Interviewer: The target is a bacterial NIPSNAP protein, or possibly one domain of it, with this sequence: MGLRTLFLMGLYFFGYAAALGQRPVYQLRIYKLHAGNEQHFHKRFSEQCMPIMRRYGFDIVFTSESGEAGHKDFVYLLRWKDRDTQNAAWKRFLADPEWVEIKRVTAARWGDLVDEVQDRSLDLLPYTPKPSQVP

The starting nanobody, numbered sequentially along its chain, is: QVQLVESGGGLVQAGGSLRLSCAASGYTSSIDVMGWYRQAPGKERELVAGIITEDGRTYYADSVKGRFTISRDNAKNTVYLQMNSLKPEDTAVYYCAAYRALRPPEFYWGQGTQVTVSS

Predicted starting complex, target first:
């Protein structure tokens, strides 16, 4: 085991220990979509919201939709390095003048796109399997 | 609690320049963004430019990029809009705005200043 190998093992172990000591924050967002506005919501989120969120370091793990016609929920998961990063990113995103204007314009044109927002902090469990790859 | 007073509007020939000023007074310590909006006759009010008080980052509408510059004098709680290469399409009432980034955002507005660009 050479010096180079010892350094790499040290870096790997140090990184693993840092990850255990600094737990990632997972944030689940559940939006009850306003019936009839689902397409307007999805267009705004995918085309405008997500690019602006990337400006502030949002790490979107997945986006999804659930429910039946007229009662759709939009569900997405965010991953954060820590709570300070999460709080700073949200503050900056919600203050972003472009995003604020997009919401104002779309509300004036279509009304509310979202009726209710739930926000849940999640702790990832140690037995969570790794994401599978699509062939 | 926040008062915004605009100045610098007027009539200008196409291709000309104007500089708008907005002085903020009152309880300004919680303002997250200051900026400029405009409203042309028969149209909705729209964002033109904004500046984030925390770090000075700026935003510009696509229609004014490269022509307009927003800046802020932190010592005087004043924002400026330098408008160059003006076009008749820039004719509007220009409003200074400030907001706290709450949910929903809490806005404060000036009374507006007219900018008219003749062809």
């Amino acid at each position: 085991m050479g010096l180079r190998t010892l350094f790499l093992m040290g870096l790997y172990f140090f990184g693993y220990a840092a990850a255990l000591g600094q737990r990632p924050v997972y944030q689940l967002r559940i939006y009850k979509l306003h019936a009839g506005n689902e397409q307007h919501f999805h267009k705004r989120f995918s085309e405008q919201c997500m690019p602006i969120m990337r400006r502030y370091g949002f790490d979107i793990v997945f986006t999804s939709e659930s429910g039946e016609a007229g009662h759709k929920d939009f569900v997405y998961l965010l991953r954060w390095k820590d709570r300070d990063t999460q709080n700073a990113a949200w503050k900056r995103f919600l203050a972003d003048p472009e995003w604020v204007e997009i919401k104002r314009v779309t509300a004036a044109r279509w009304g509310d796109l979202v009726d209710e927002v739930q926000d849940r902090s999640l702790d990832l469990l140690p037995y969570t399997p790794k994401p599978s790859q699509v062939p | 609690q926040v008062q915004l007073v605009e100045s610098g509007g007027g009539l200008v020939q196409a291709g000309g320049s104007l500089r708008l000023s907005c002085a903020a007074s009152g309880y300004t310590s919680s303002i997250d963004v200051m900026g400029w909006y405009r409203q042309a006759p028969g149209k909705e009010r729209e964002l033109v430019a904004g500046i984030i008080t925390e770090d000075g980052r700026t935003y510009y509408a696509d229609s004014v990029k490269g022509r307009f510059t927003i800046s802020r004098d932190n010592a005087k709680n004043t924002v400026y809009l330098q408008m160059n290469s003006l076009k008749p399409e820039d004719t509007a009432v220009y409003y200074c705005a400030a907001y706290r980034a709450l949910r929903p955002p809490e806005f404060y507005w000036g009374q507006g200043t007219q900018v008219t660009v003749s062809s």

Designer: All the structures and binding effects discussed here are predicted by computation, not measured.

Interviewer: The first step changes the binder's tyrosine 59 to phenylalanine, in CDR2. What happens?

Designer: Computed binding goes down sharply. Tyr59 rests against the target's Pro97 and Glu98, whereas the variant has no reliable placement on the target. Only a hydroxyl is removed, and it has no evident hydrogen bond, so the contacts don't explain the loss. The starting design remains the template, the best so far, on which each replacement is made.

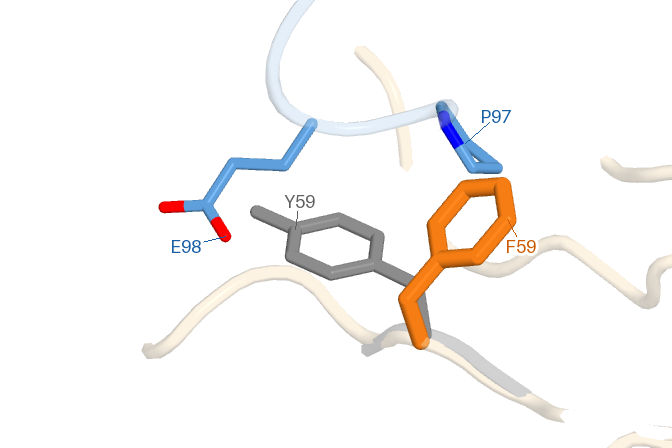
Tyrosine 59 to phenylalanine beside the target's Pro97 and Glu98, with the old side chain gray, the new one orange and target residues blue. Dashes in these pictures mark polar contacts in a single prediction; some don't hold up in repeat predictions, and the text doesn't count them.

Interviewer: What about aspartate 32 to glycine, in CDR1?

Designer: That is predicted to be very damaging. Asp32 only grazes the target's Lys91 and Ala95, yet with glycine the binder's position becomes uncertain. Glycine may make the loop too flexible.

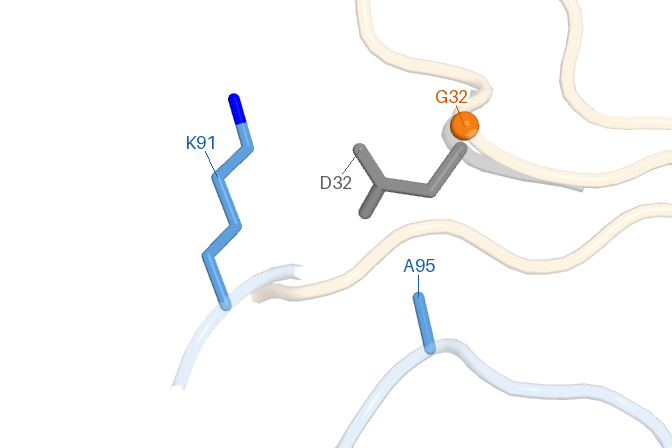
Aspartate 32 to glycine, with the target's Lys91 and Ala95.

Interviewer: And phenylalanine 107 to tryptophan, in CDR3?

Designer: The variant is far less likely to bind, by the model. Phe107 lies against the target's Val100, a natural hydrophobic pairing, while tryptophan yields no convincing complex. The larger double ring may fit poorly there.

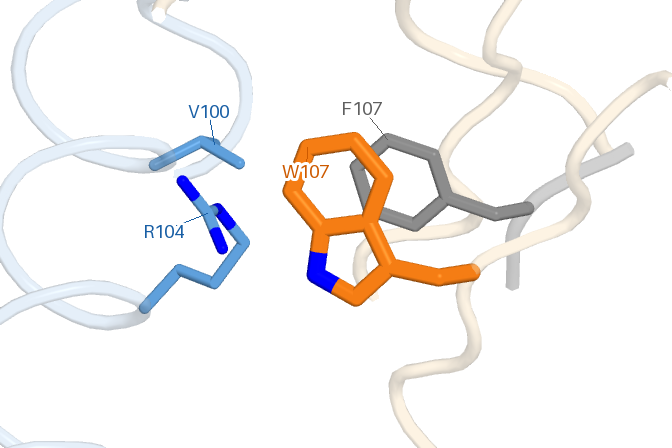
Phenylalanine 107 to tryptophan, with the target's Val100 and Arg104.

Interviewer: In the same loop, how does tyrosine 99 to phenylalanine fare?

Designer: Predicted binding is greatly reduced. Tyr99 touches the target's Ala95 and Val100 and hydrogen-bonds to the backbone of Ala95. Phenylalanine keeps the ring but lacks the hydroxyl, and no dependable arrangement emerges. The hydroxyl seems to matter, though that bond need not be the whole reason.

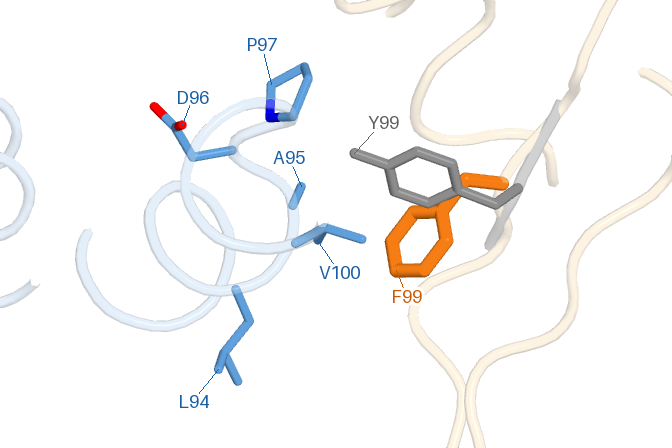
Tyrosine 99 to phenylalanine, with the target's Leu94 through Pro97 and Val100.

Interviewer: What does leucine 102 to glycine do, also in CDR3?

Designer: It is expected to give a much weaker binder. Leu102 has no persistent contact with the target, so no lost interaction accounts for the variant's uncertain placement. The leucine may help the loop hold its shape.

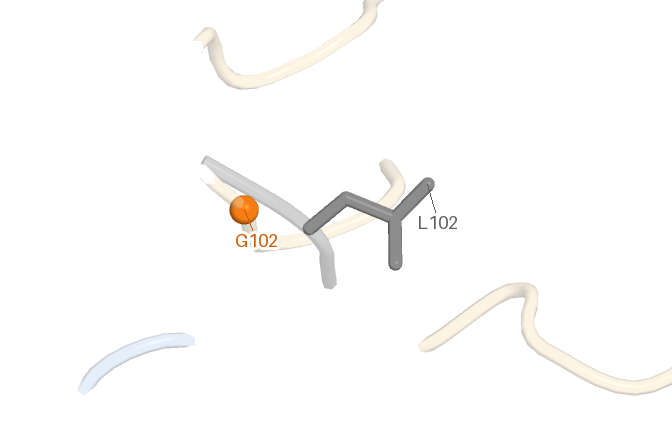
Leucine 102 to glycine, with no target residue near enough to show.

Interviewer: And next door, arginine 103 to proline?

Designer: Computed binding drops steeply. Arg103 leans on the target's Leu94 and sits near its Arg29, another positive charge. Proline removes that potential repulsion, but the model no longer places the binder reliably. Losing the long side chain could be costly, as could proline's restriction of the backbone.

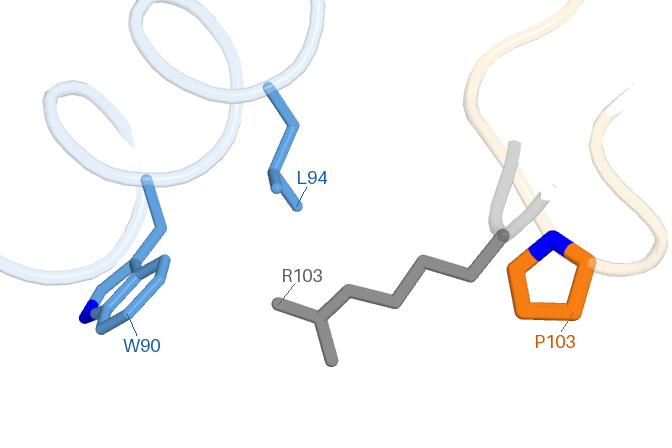
Arginine 103 to proline, with the target's Trp90 and Leu94.

Interviewer: Back in CDR2, what comes of isoleucine 52 to arginine?

Designer: Predicted binding is greatly improved. Ile52 contacts only the target's Pro97. Arginine keeps that contact, reaches Tyr56, Arg92 and Ala95, and hydrogen-bonds to Tyr56 and the backbone of Arg92. Its long stem and hydrogen-donating tip seem to suit a site with both nonpolar surface and acceptors.

Other contacts rearrange too. The binder's framework Tyr37 now meets the target's Glu101 and Arg104, hydrogen-bonding to the glutamate. The binder's Leu47 loses its contact with Pro97 and its backbone bond to Glu101, and its Arg57 gives up a bond to Tyr56. This variant becomes the template.

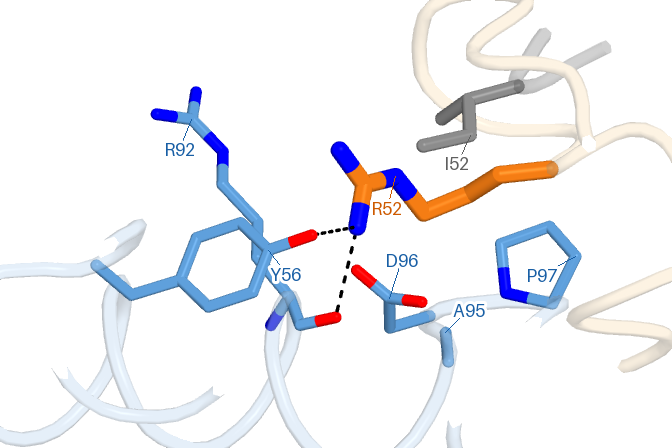
Isoleucine 52 to arginine, with the target's Tyr56, Arg92, Ala95, Asp96 and Pro97.

Interviewer: On that template, what about phenylalanine 107 to methionine?

Designer: The replacement is predicted to be highly damaging. Here Phe107 rests on the target's Val100 and Arg104. With methionine the binder shifts: residue 107 meets the target's Phe14 instead, and the binder's Tyr37 no longer lies against Glu101. Taken with tryptophan, this suggests the site favors phenylalanine's particular size and flat shape.

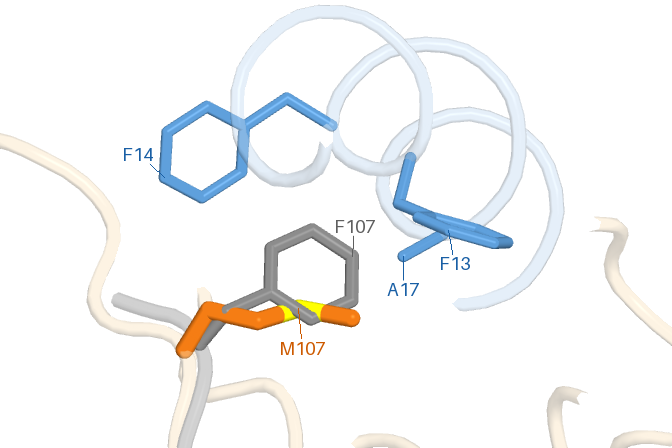
Phenylalanine 107 to methionine, with the old binder laid onto the new pose beside the target's Phe13, Phe14 and Ala17.

Interviewer: How does arginine 52 to glutamate turn out?

Designer: By the model, it is much less likely to bind, and no clear complex forms. Glutamate is shorter and, when charged, cannot donate hydrogen bonds to the target's Tyr56 or Arg92 backbone. It might also be repelled by the target's nearby Asp96.

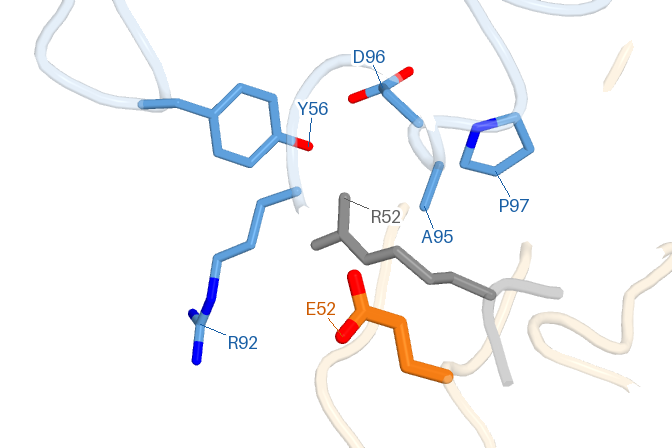
Arginine 52 to glutamate, with the target's Tyr56, Arg92, Ala95, Asp96 and Pro97.

Interviewer: And arginine 57 to alanine, in the same loop?

Designer: Computed binding goes down a long way. In this template Arg57 forms a salt bridge with the target's Asp96, while lying near the positive Arg55. Alanine makes no lasting contact, and the binder's Arg52 loses touch with Pro97. Relieving the charge repulsion apparently cannot make up for leaving this spot empty.

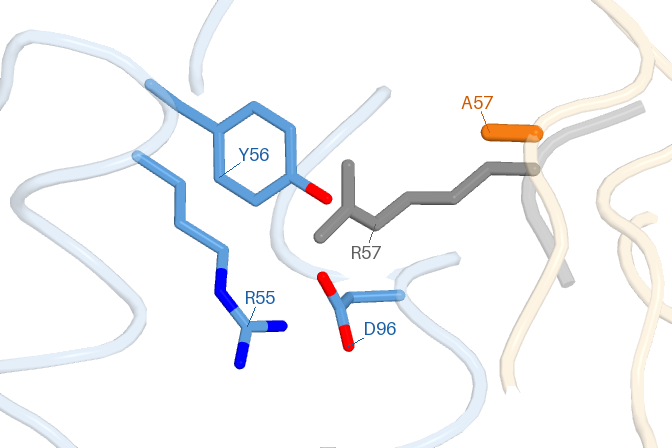
Arginine 57 to alanine, with the target's Arg55, Tyr56 and Asp96.

Interviewer: What does tyrosine 99 to phenylalanine do now that Arg52 is present?

Designer: Again a far weaker binder is expected, with no trustworthy placement. In this template Tyr99 simply rests on the target's Val100, without the bond to Ala95. That bond therefore cannot explain both losses, and the contacts leave the hydroxyl's role unresolved.

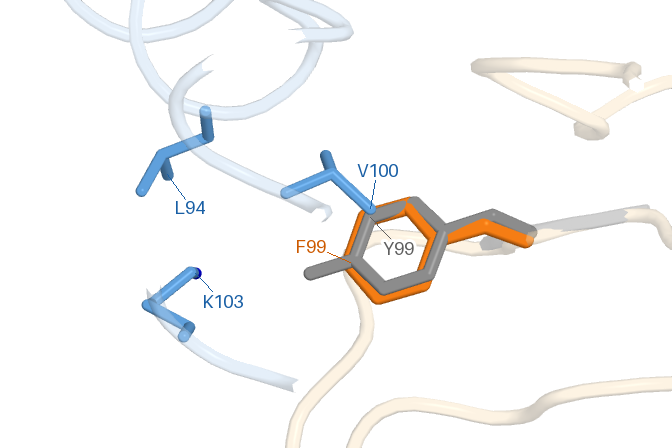
Tyrosine 99 to phenylalanine, with the target's Leu94, Val100 and Lys103.

Interviewer: What is the effect of tyrosine 59 to asparagine?

Designer: Predicted binding is heavily reduced. Tyr59 still covers the target's Pro97 and Glu98, and with asparagine the complex is poorly defined. A small amide offers little of that broad surface, although the phenylalanine result suggests a ring alone is insufficient.

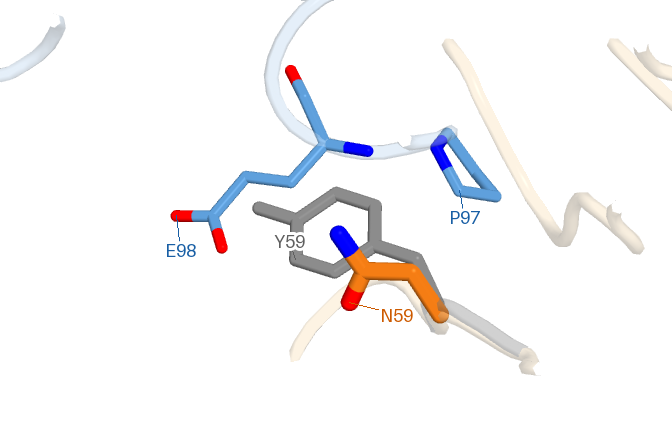
Tyrosine 59 to asparagine, with the target's Pro97 and Glu98.

Interviewer: What about arginine 52 to tryptophan?

Designer: Computed binding falls markedly. Tryptophan lies against the target's Ala95, Asp96 and Pro97 but makes neither of arginine's hydrogen bonds. The binder's Leu47 and Ala101 gain contacts with Pro97 and Ala95, respectively. However, its Tyr37 loses the bond to Glu101 and the contact with Arg104, its Glu54 loses a salt bridge to Arg92, and its Arg57 comes near that same positive residue. Bulk seems a poor substitute for arginine's reach and bonding.

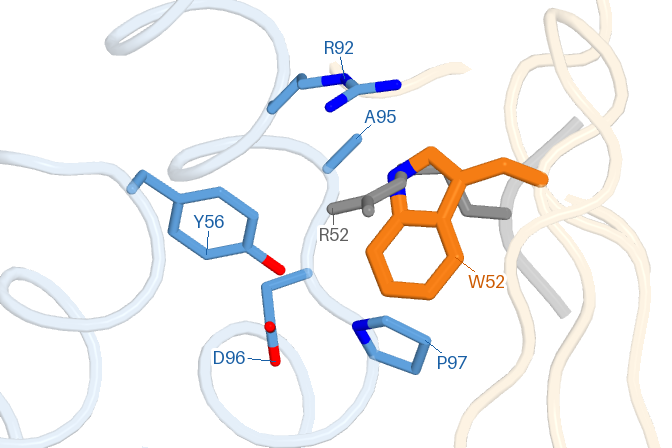
Arginine 52 to tryptophan, with the target's Tyr56, Arg92, Ala95, Asp96 and Pro97.

Interviewer: And arginine 103 to alanine, in CDR3?

Designer: Predicted binding is reduced, plainly though not drastically. Arg103's only notable interaction here is its closeness to the target's like-charged Arg29, and alanine has no stable contact. Removing a repulsion might be expected to help, so the contacts don't explain this. With the proline result, it hints that arginine supports the loop.

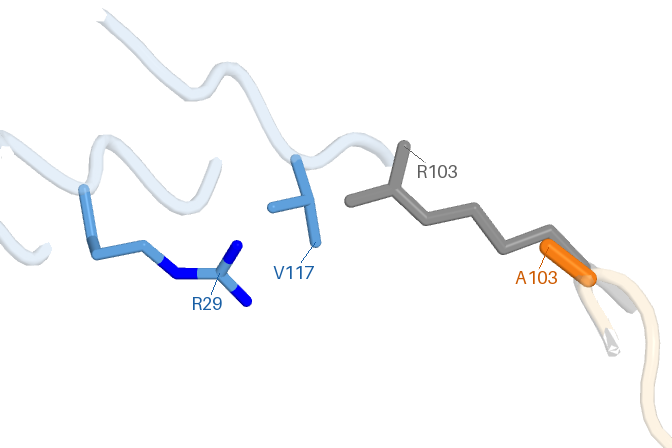
Arginine 103 to alanine, with the target's Arg29 and Val117.

Interviewer: What happens with tyrosine 59 to glutamate?

Designer: This variant is much less likely to bind, by the model, which cannot settle on a position for it. The ring over the target's Pro97 and Glu98 is gone, and a negative charge near Glu98 could add repulsion. All three alternatives point to a preference for the whole tyrosine, ring and hydroxyl together.

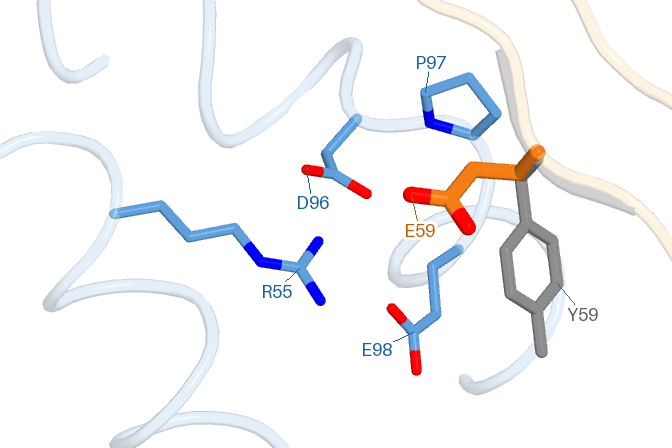
Tyrosine 59 to glutamate, with the target's Arg55, Asp96, Pro97 and Glu98.

Interviewer: How about isoleucine 51 to valine, in CDR2?

Designer: It is predicted to be severely damaging. Both residues merely brush the target's Pro97, so the interface offers no explanation. Removing one carbon might disturb the binder's own packing beside Arg52.

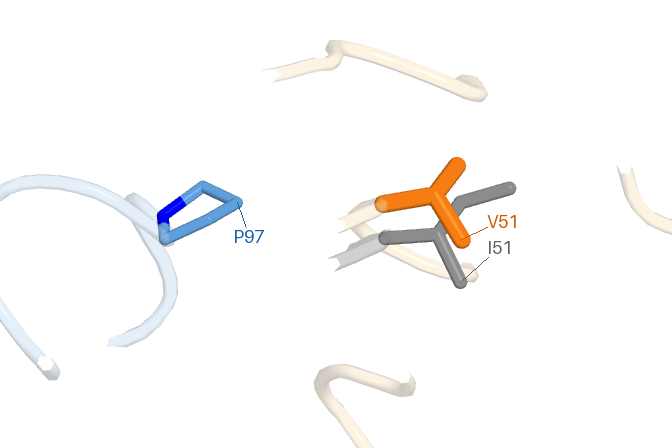
Isoleucine 51 to valine, with the target's Pro97.

Interviewer: And arginine 57 to tyrosine?

Designer: A stronger binder is expected. The salt bridge to the target's Asp96 goes, as does the like-charge pairing with Arg55. Tyrosine instead hydrogen-bonds to Arg55 and lies against Pro97. Meanwhile the binder's Arg52 loses its Pro97 contact, and its Arg103 is no longer close to the target's Arg29. Unlike alanine, tyrosine removes the charge while still engaging the target, which plausibly explains their opposite outcomes. This becomes the template.

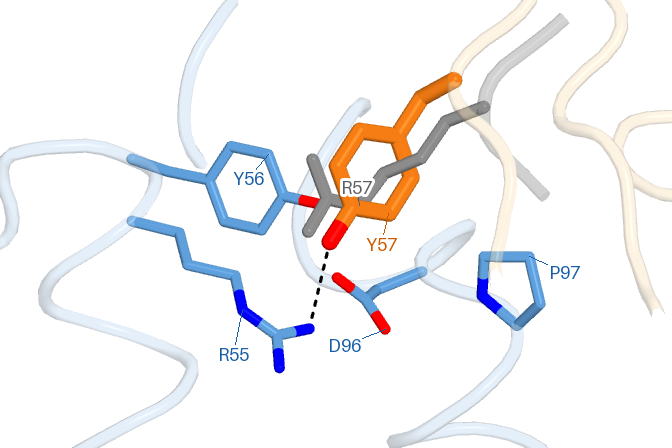
Arginine 57 to tyrosine, with the target's Arg55, Tyr56, Asp96 and Pro97.

Interviewer: Which design is best overall?

Designer: The one combining isoleucine 52 to arginine with arginine 57 to tyrosine. Its interface is confidently modelled, and its predicted binding is far better than that of the starting design. Its sequence is: QVQLVESGGGLVQAGGSLRLSCAASGYTSSIDVMGWYRQAPGKERELVAGIRTEDGYTYYADSVKGRFTISRDNAKNTVYLQMNSLKPEDTAVYYCAAYRALRPPEFYWGQGTQVTVSS

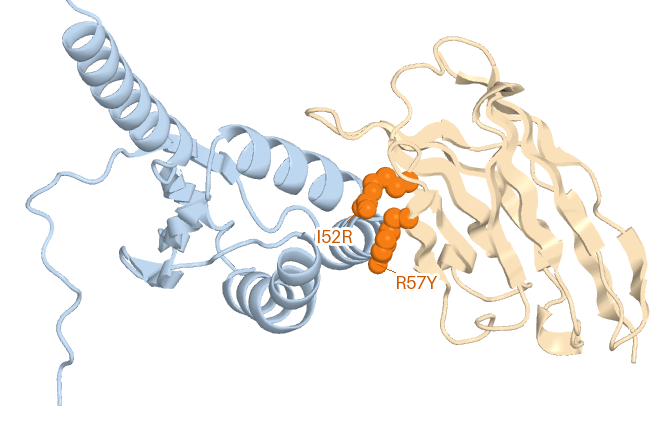
The whole final complex, with the target pale blue, the binder pale orange and the side chains that differ from the start as orange spheres.

Interviewer: What does this target want from a binder?

Designer: The predictions favor covering its mostly helical patch from Arg92 to Arg104, together with Arg55 and Tyr56. Binder position 52 does best with a long hydrogen-bond donor, arginine, reaching the target's Tyr56 and Arg92 backbone. Position 57 favors tyrosine, a neutral ring that can lie on Pro97 and bond to Arg55. The binder's Tyr59 covers Pro97 and Glu98, while its Tyr99 and Phe107 meet Val100, and each is preferred over even closely related aromatics.

Supporting contacts are present but not tested by replacement. The binder's Glu54 pairs with Arg92, its Val33 touches Ala95 and Pro97, and its Ala101 touches Leu94. Its framework Tyr37, Arg45, Leu47 and Trp109 share the target's Glu101 and Arg104.

The predictions disfavor glutamate at binder positions 52 and 59, tryptophan at 52 and 107, methionine at 107, small side chains at 57 and 59, and removing the hydroxyl at 59 or 99. They also favor keeping the binder's Asp32, Ile51, Leu102 and Arg103, which make little contact with the target but may hold the binding loops in shape.